A minibinder against an Amycolatopsis NAD(P)H azoreductase

The target is NAD(P)H azoreductase from Amycolatopsis sp. CA-230715, or possibly one domain of it: MRPGAFAYNTIRLWGETIRRESVVRSPYGDARIAPMHEADIAAVAVTALLDDGHAGAKYVLTGPESLSQREQVEIIGKATGRTIRFEELTEEQAERDGVPTMPLDYLRSAVGAPAEILPTIAEVTGRPARTFAEWAEDHAGDFR

The starting binder has 64 residues: SESKIEKIVEEVIEETEEGDEKIRKLLKKAVKEVSDKNPGLGEEELIDLAKKLMKILFELIFFN

This is the structural model for those sequences.
Amino acid sequence: MRPGAFAYNTIRLWGETIRRESVVRSPYGDARIAPMHEADIAAVAVTALLDDGHAGAKYVLTGPESLSQREQVEIIGKATGRTIRFEELTEEQAERDGVPTMPLDYLRSAVGAPAEILPTIAEVTGRPARTFAEWAEDHAGDFR
Amino acid sequence: SESKIEKIVEEVIEETEEGDEKIRKLLKKAVKEVSDKNPGLGEEELIDLAKKLMKILFELIFFN
Repeated sequence: MRPGAFAYNTIRLWGETIRRESVVRSPYGDARIAPMHEADIAAVAVTALLDDGHAGAKYVLTGPESLSQREQVEIIGKATGRTIRFEELTEEQAERDGVPTMPLDYLRSAVGAPAEILPTIAEVTGRPARTFAEWAEDHAGDFR
Repeated sequence: SESKIEKIVEEVIEETEEGDEKIRKLLKKAVKEVSDKNPGLGEEELIDLAKKLMKILFELIFFN
């Protein structure tokens, strides 16, 4: 199953170790995704409902920024006022230790190039897509 | 009110047997936005729209 680029996923993946140890442990720190704020996903759905009724299935959405996992952790640190360490793992270490990650084949494929950025959220909603920094500010309490 | 929105969201989640926290959170935000933009809608109308919103949200998350 392909994981959505939903910024909220970082709470499940990283929330516990950030709160307890100020650390993220993951393979592929340089893998890039384009995280979406849940408010933008909701706004697209509302627009689709009110204008078209079924248009949601035809939208391909991304967030507005290609961010590595390291960059996402740094942004969360900034929003929370914490210095959060990123500890790079091998795939083998992550599997052995049961570390929550996005799918390993997906992360591996996301190294070496920017994540695709589409203008869809802004075009559909009429406003700029929210950044990951905005998301992290909105959710700072989930990491404290 | 946020309490009314939560009641509507829970009713729709129960009827569809969807328990995913991401969907619940998205649905709550979307229902609130519809309610804010259409203050004349009653509870029954909001429930109907919330069901349509849930289908759209599911498609956006799982077919994107």

The site centers on a helical stretch of the target from Glu38 to Leu50, rich in alanine and other aliphatic residues. It is flanked by Phe6 and Tyr8 and by a loop carrying Tyr59, Val60 and Leu61. The binder faces it with its second and third helices. All structures and binding effects here are computed, not measured, and may be mistaken. Each mutant is compared with the parent sequence, the best design up to that point.

1. With Leu57Gly in the binder's third helix, predicted affinity falls sharply. The leucine rests against target Ala45, whereas the mutant has no reliably modelled binding arrangement. Glycine removes the side chain and also tends to weaken helices, and either effect could contribute.

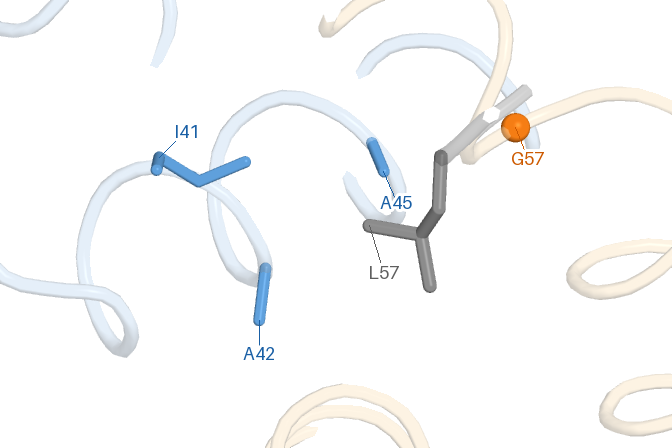
Leu57Gly beside target Ile41, Ala42 and Ala45, with the old side chain in gray, the new residue in orange and the target's residues in blue. Each close-up shows one of several predicted models, with close polar atoms joined by dashes; a bond that most other predictions lack is treated as absent in the text.

2. Ile56Asn, also in the third helix, is computed to be unfavorable. Isoleucine touches target Ala45, Ala48 and Leu49. Asparagine keeps only Ala45 and forms a hydrogen bond to its backbone, apparently poor compensation for the lost nonpolar contact.

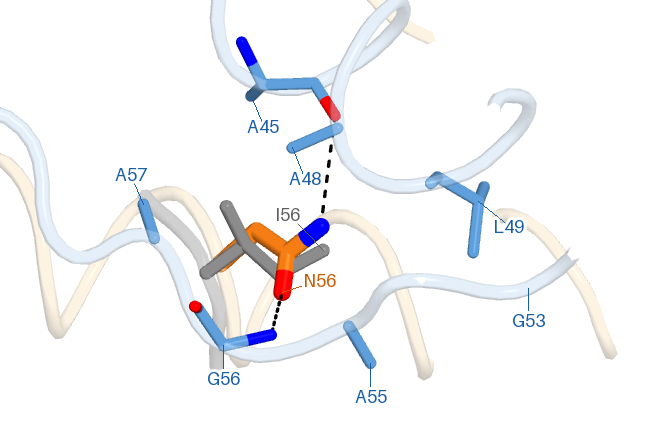
Ile56Asn with target Ala45, Ala48 and Leu49.

3. Leu57Ala is predicted to be severely damaging. As with glycine, no dependable complex emerges. Alanine suits helices well, so the likelier common cause is the loss of leucine's bulk, which may both cover target Ala45 and support the binder's own core.

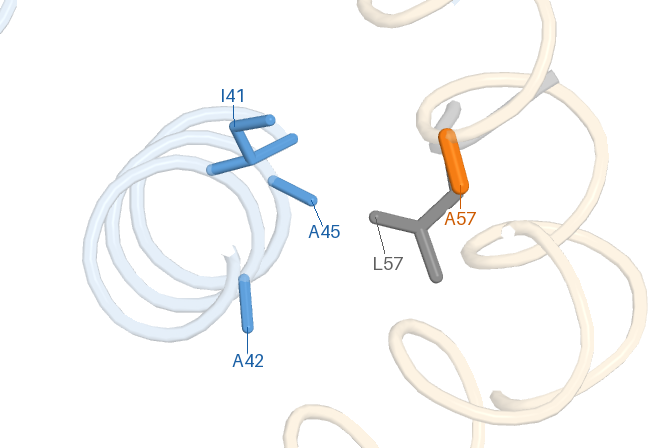
Leu57Ala with target Ile41, Ala42 and Ala45.

4. Predicted affinity falls with Leu60Ala. This third-helix leucine lies against target Val44, Ala45 and Tyr59. In the mutant the binder shifts, and alanine meets target Pro3 and Ile41 instead. Binder Lys29, Glu33 and Leu57 lose their contacts with target Ala39, Val46 and Ala45, respectively, suggesting that Leu60 helps seat both helices.

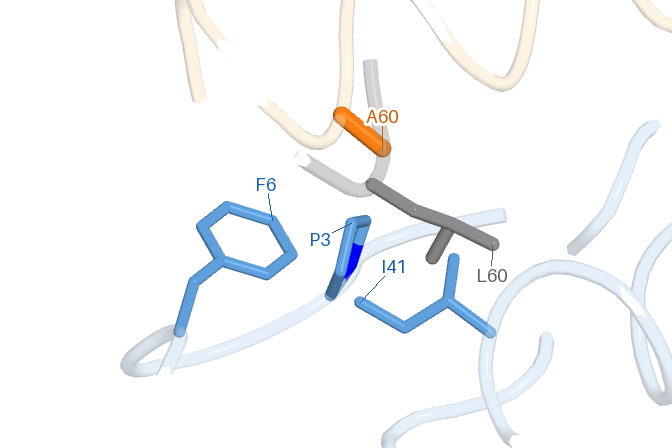
Leu60Ala, with the old binder superimposed on the new pose, near target Pro3, Phe6 and Ile41.

5. Asn64Thr, at the binder's C-terminus, is predicted to be tolerated. Asparagine touches target Val60 and Leu61 and hydrogen-bonds to the Leu61 backbone. Threonine gives up that bond and touches target Met36 and Leu61, an apparently even trade. The parent sequence is retained.

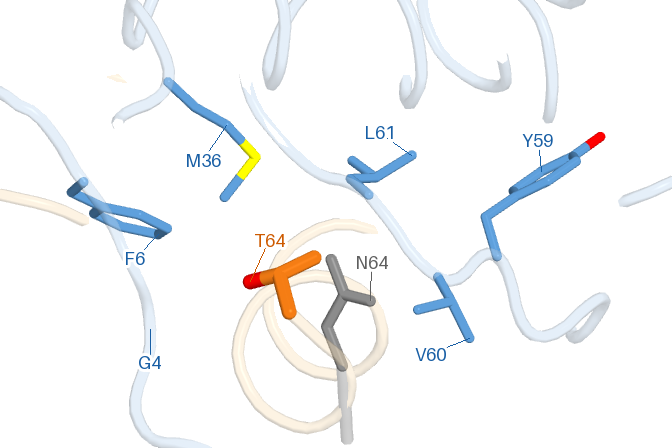
Asn64Thr with target Met36, Tyr59, Val60 and Leu61.

6. Ala30Ser, in the second helix, leaves predicted affinity essentially unchanged. Alanine sits against target Ala42, while serine only grazes Ala42 and Val46 as the binder shifts. Binder Leu26 gains contact with target Ala39 and Ala42, but binder Lys29 leaves target Ala39 and approaches the like charge of target Arg130, and contacts with target Val46 and Leu49 are lost elsewhere. These changes may cancel, and Ala30 stays.

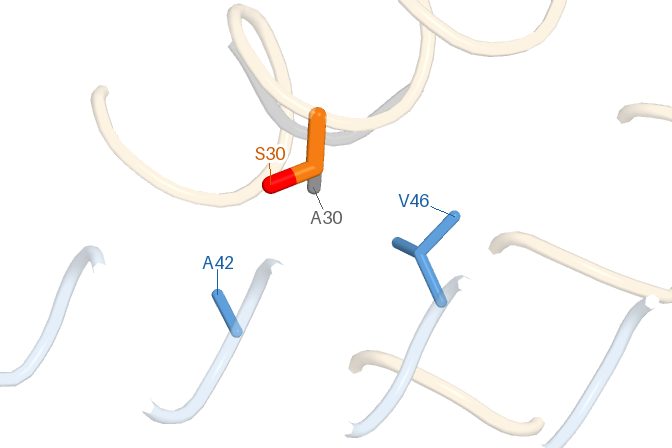
Ala30Ser, with the old binder superimposed on the new pose, beside target Ala42 and Val46.

7. The replacement Ile56Tyr is predicted to be damaging. Isoleucine's fit against target Ala45, Ala48 and Leu49 gives way to a complex too uncertain to interpret. The aromatic ring may be the wrong shape for this spot, though there are no contacts to confirm it.

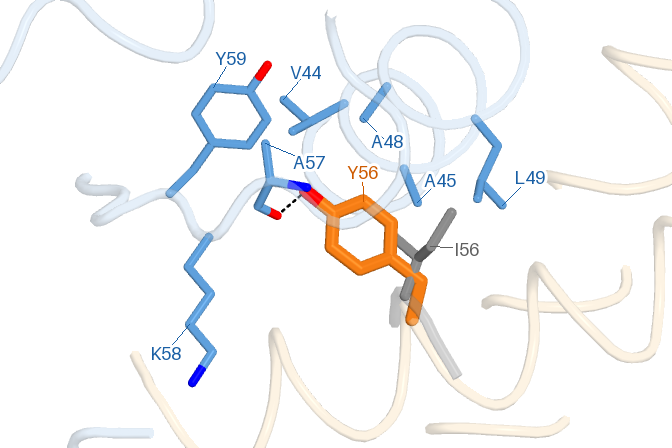
Ile56Tyr with target Ala45, Ala48, Leu49 and Tyr59.

8. For Ile56Leu, predicted affinity falls. Leucine only brushes target Ala45 and Leu49 and misses Ala48. The two side chains are nonpolar isomers, so the difference points to shape: isoleucine, branched next to the backbone, seems to fit this surface more closely.

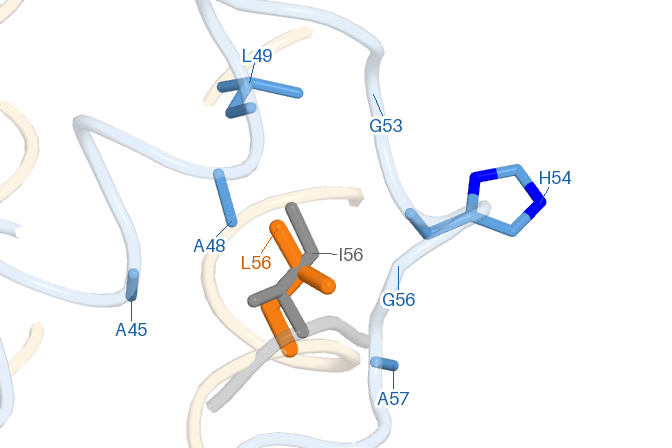
Ile56Leu with target Ala45, Ala48 and Leu49.

9. Lys22Leu, in the second helix, is computed to be strongly favorable. Lysine touches target Phe6 and hydrogen-bonds to target Asn9. Leucine loses that bond but lies against both Phe6 and Tyr8, and binder Leu26 now also reaches target Ala42. The aromatic pair probably suits a compact hydrocarbon better than a flexible, charged chain. This mutant becomes the parent sequence.

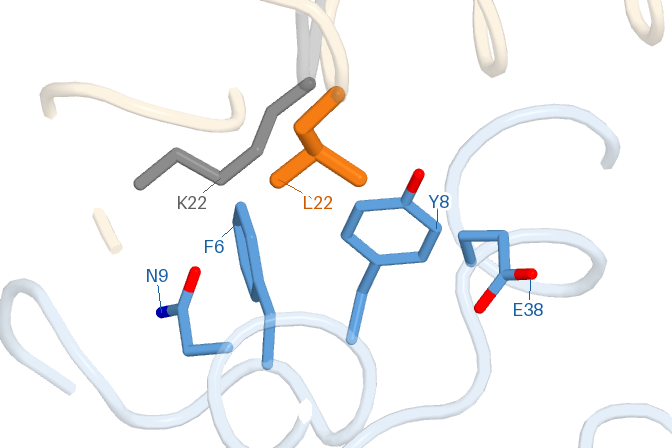
Lys22Leu with target Phe6, Tyr8, Asn9 and Glu38.

10. Predicted affinity falls steeply with Leu26Gln. This second-helix leucine spans target Glu38, Ile41 and Ala42. Glutamine hydrogen-bonds to the backbone at Glu38 and Ala42 but stays closely packed only with Glu38. Binder Leu60 gains target Leu61, while binder Ile56 loses target Ala48. The new bonds probably cannot repay the cost of burying an amide and uncovering target Ile41.

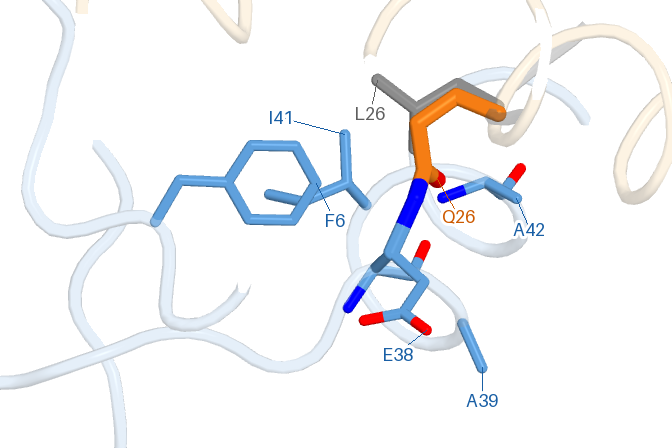
Leu26Gln with target Glu38, Ile41 and Ala42.

11. Ile56Leu, now made in the parent sequence carrying Leu22, is computed to be unfavorable. Of isoleucine's partners on the target, leucine retains only Leu49. Binder Leu26 also loses target Ala42, binder Lys29 loses target Glu38, and binder Asn64 loses a hydrogen bond to the target's Tyr59 backbone. The predicted preference for isoleucine thus holds in both backgrounds.

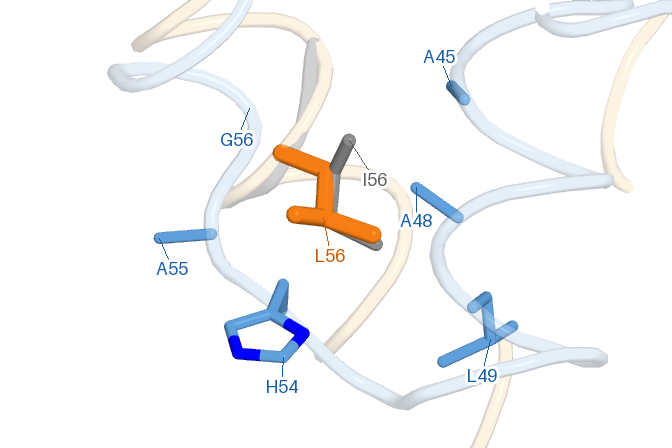
Ile56Leu in the Leu22 background, with target Ala45, Ala48 and Leu49.

12. Leu53Tyr, in the third helix, is predicted to be highly damaging. Leucine contacts target Ala45, Val46 and Leu49, and tyrosine lets go of Leu49. On the second helix, binder Lys25 loses target Glu38, and binder Leu26 loses target Ile41 and Ala42. The larger ring may prop that helix away from the surface.

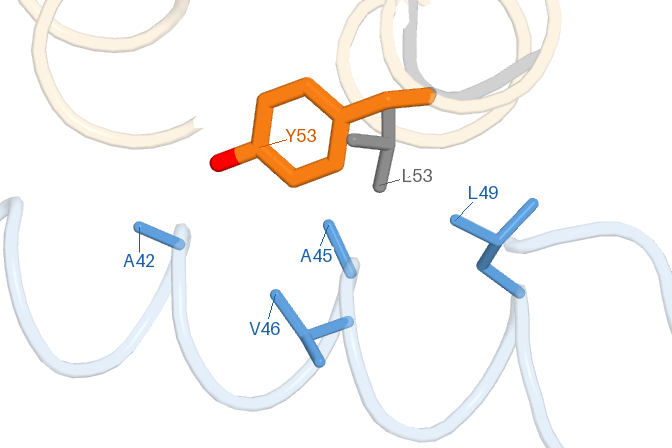
Leu53Tyr with target Ala42, Ala45, Val46 and Leu49.

13. Ile61Met, late in the third helix, is computed to be neutral. Both side chains touch target Phe6, which seems to accept either nonpolar shape. Binder Asp20 gains a salt bridge with target Arg12 and binder Leu22 reaches target Glu38, while binder Asn64 loses its bond to the target's Tyr59 backbone. Ile61 is kept.

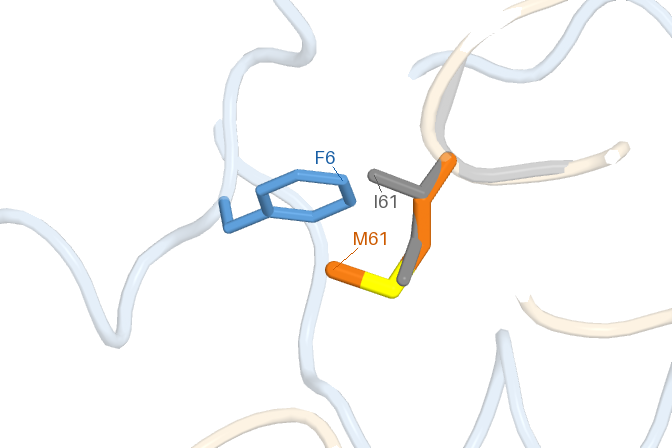
Ile61Met beside target Phe6.

14. With Leu22Thr, predicted affinity falls. Threonine makes only glancing contact with target Phe6 and Tyr8, and binder Lys25 and Asn64 lose touch with target Glu38 and Leu61, respectively. Being uncharged is apparently not enough here: the side chain seems to need leucine's reach and nonpolar surface.

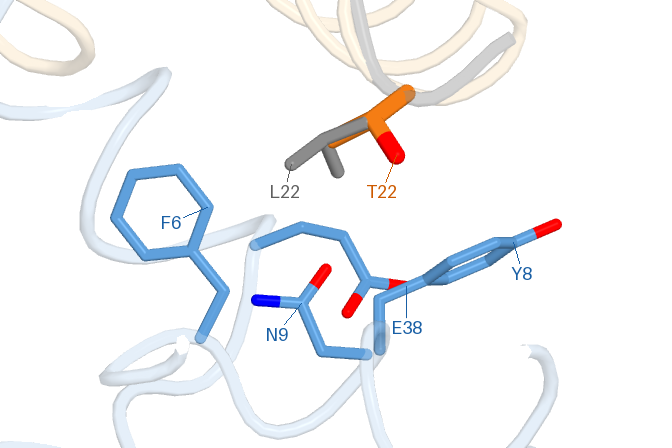
Leu22Thr with target Phe6, Tyr8, Asn9 and Glu38.

15. Glu59Pro, in the third helix, is computed to be unfavorable. Neither residue touches the target consistently, but neighboring binder Leu60 loses target Val44 and Ala45, and binder Asn64 loses its bond to the target's Tyr59 backbone. New contacts from binder Asp20 to target Arg12 and binder Leu26 to target Phe6 do not compensate. Proline lacks the backbone hydrogen needed for helical bonding and probably distorts this segment.

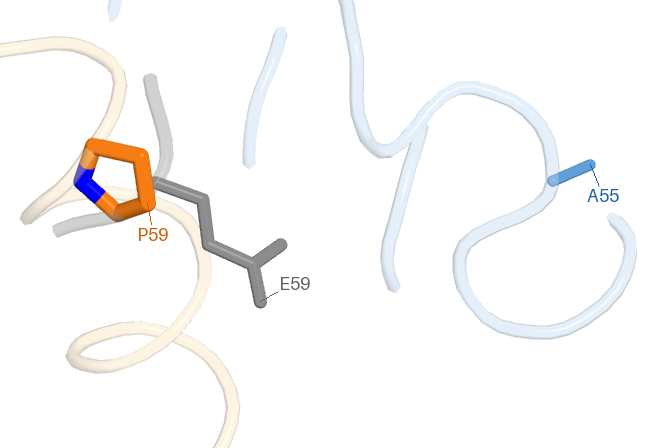
Glu59Pro near target Ala55.

16. Lys29Ile, in the second helix, is predicted to be advantageous. Lysine lies along target Glu38 and Ala39, whereas isoleucine covers Ala39 and Ala42. Binder Lys25 now forms a salt bridge with target Glu38. The gain plausibly comes from matching hydrocarbon to the alanines while another lysine serves the acid. This mutant becomes the parent sequence.

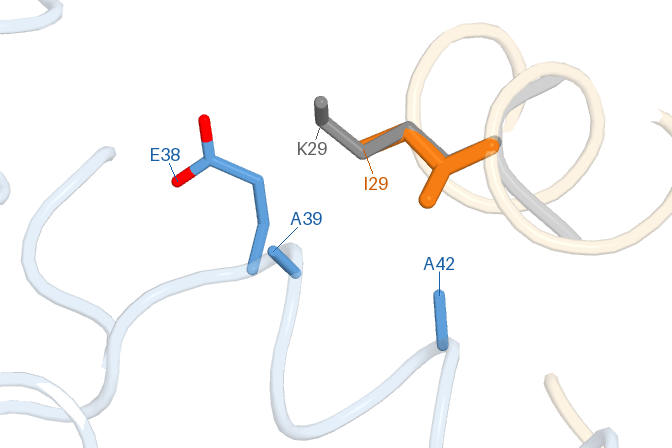
Lys29Ile with target Glu38, Ala39 and Ala42.

17. Leu26Thr is predicted to be tolerated, with little change either way. Unlike glutamine, threonine stays against target Glu38, Ile41 and Ala42, perhaps because it is compact and carries a methyl group. Binder Glu21, Leu22 and Lys25 gain contacts with target Tyr8, Glu38 and His139, respectively, but the salt bridge from Lys25 and some contacts of the binder's C-terminus are lost. Leu26 is retained.

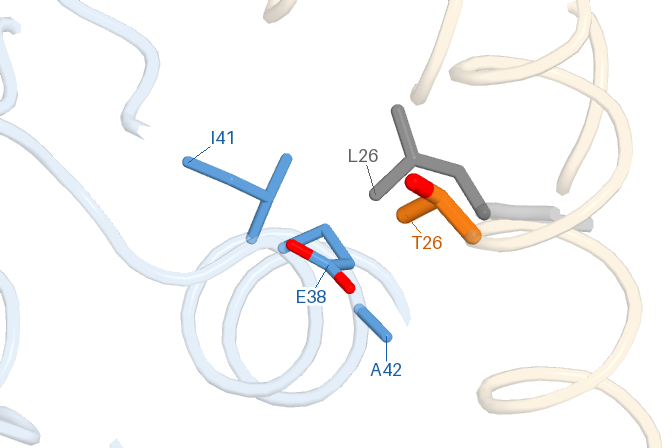
Leu26Thr with target Glu38, Ile41 and Ala42.

The best design carries Lys22Leu and Lys29Ile, has a confidently modelled interface, and is predicted to bind far better than the starting binder: SESKIEKIVEEVIEETEEGDELIRKLLKIAVKEVSDKNPGLGEEELIDLAKKLMKILFELIFFN

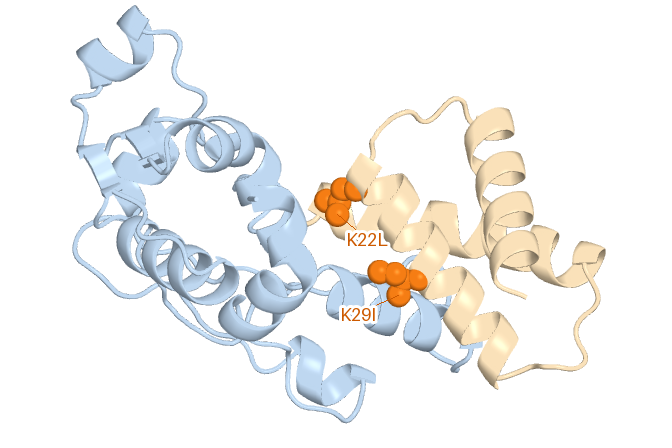
The final complex, with the target in pale blue, the binder in pale orange and the side chains that differ from the start as orange spheres.

For this target, the predictions favor a close-fitting aliphatic face. On the binder's third helix, Leu53, Ile56, Leu57 and Leu60 surround target Ala45 and together extend over target Val44, Val46, Ala48, Leu49 and Tyr59. On the second helix, the preferred residues are leucine at 22 against target Phe6 and Tyr8, isoleucine at 29 over target Ala39 and Ala42, and leucine or threonine at 26 to cover target Ile41 and Ala42. Binder positions 30, 61 and 64 each accept the modest replacement tried. Binder Asp20 and Lys25 form modelled salt bridges with target Arg12 and Glu38, although neither was tested directly.

The predictions argue against shrinking binder residues 22, 57 or 60, placing tyrosine at 53 or 56, exchanging Ile56 even for leucine, or putting proline at 59 in the third helix. They also disfavor amide side chains at 26 and 56, where hydrogen bonds to the target's backbone come at the expense of nonpolar contact.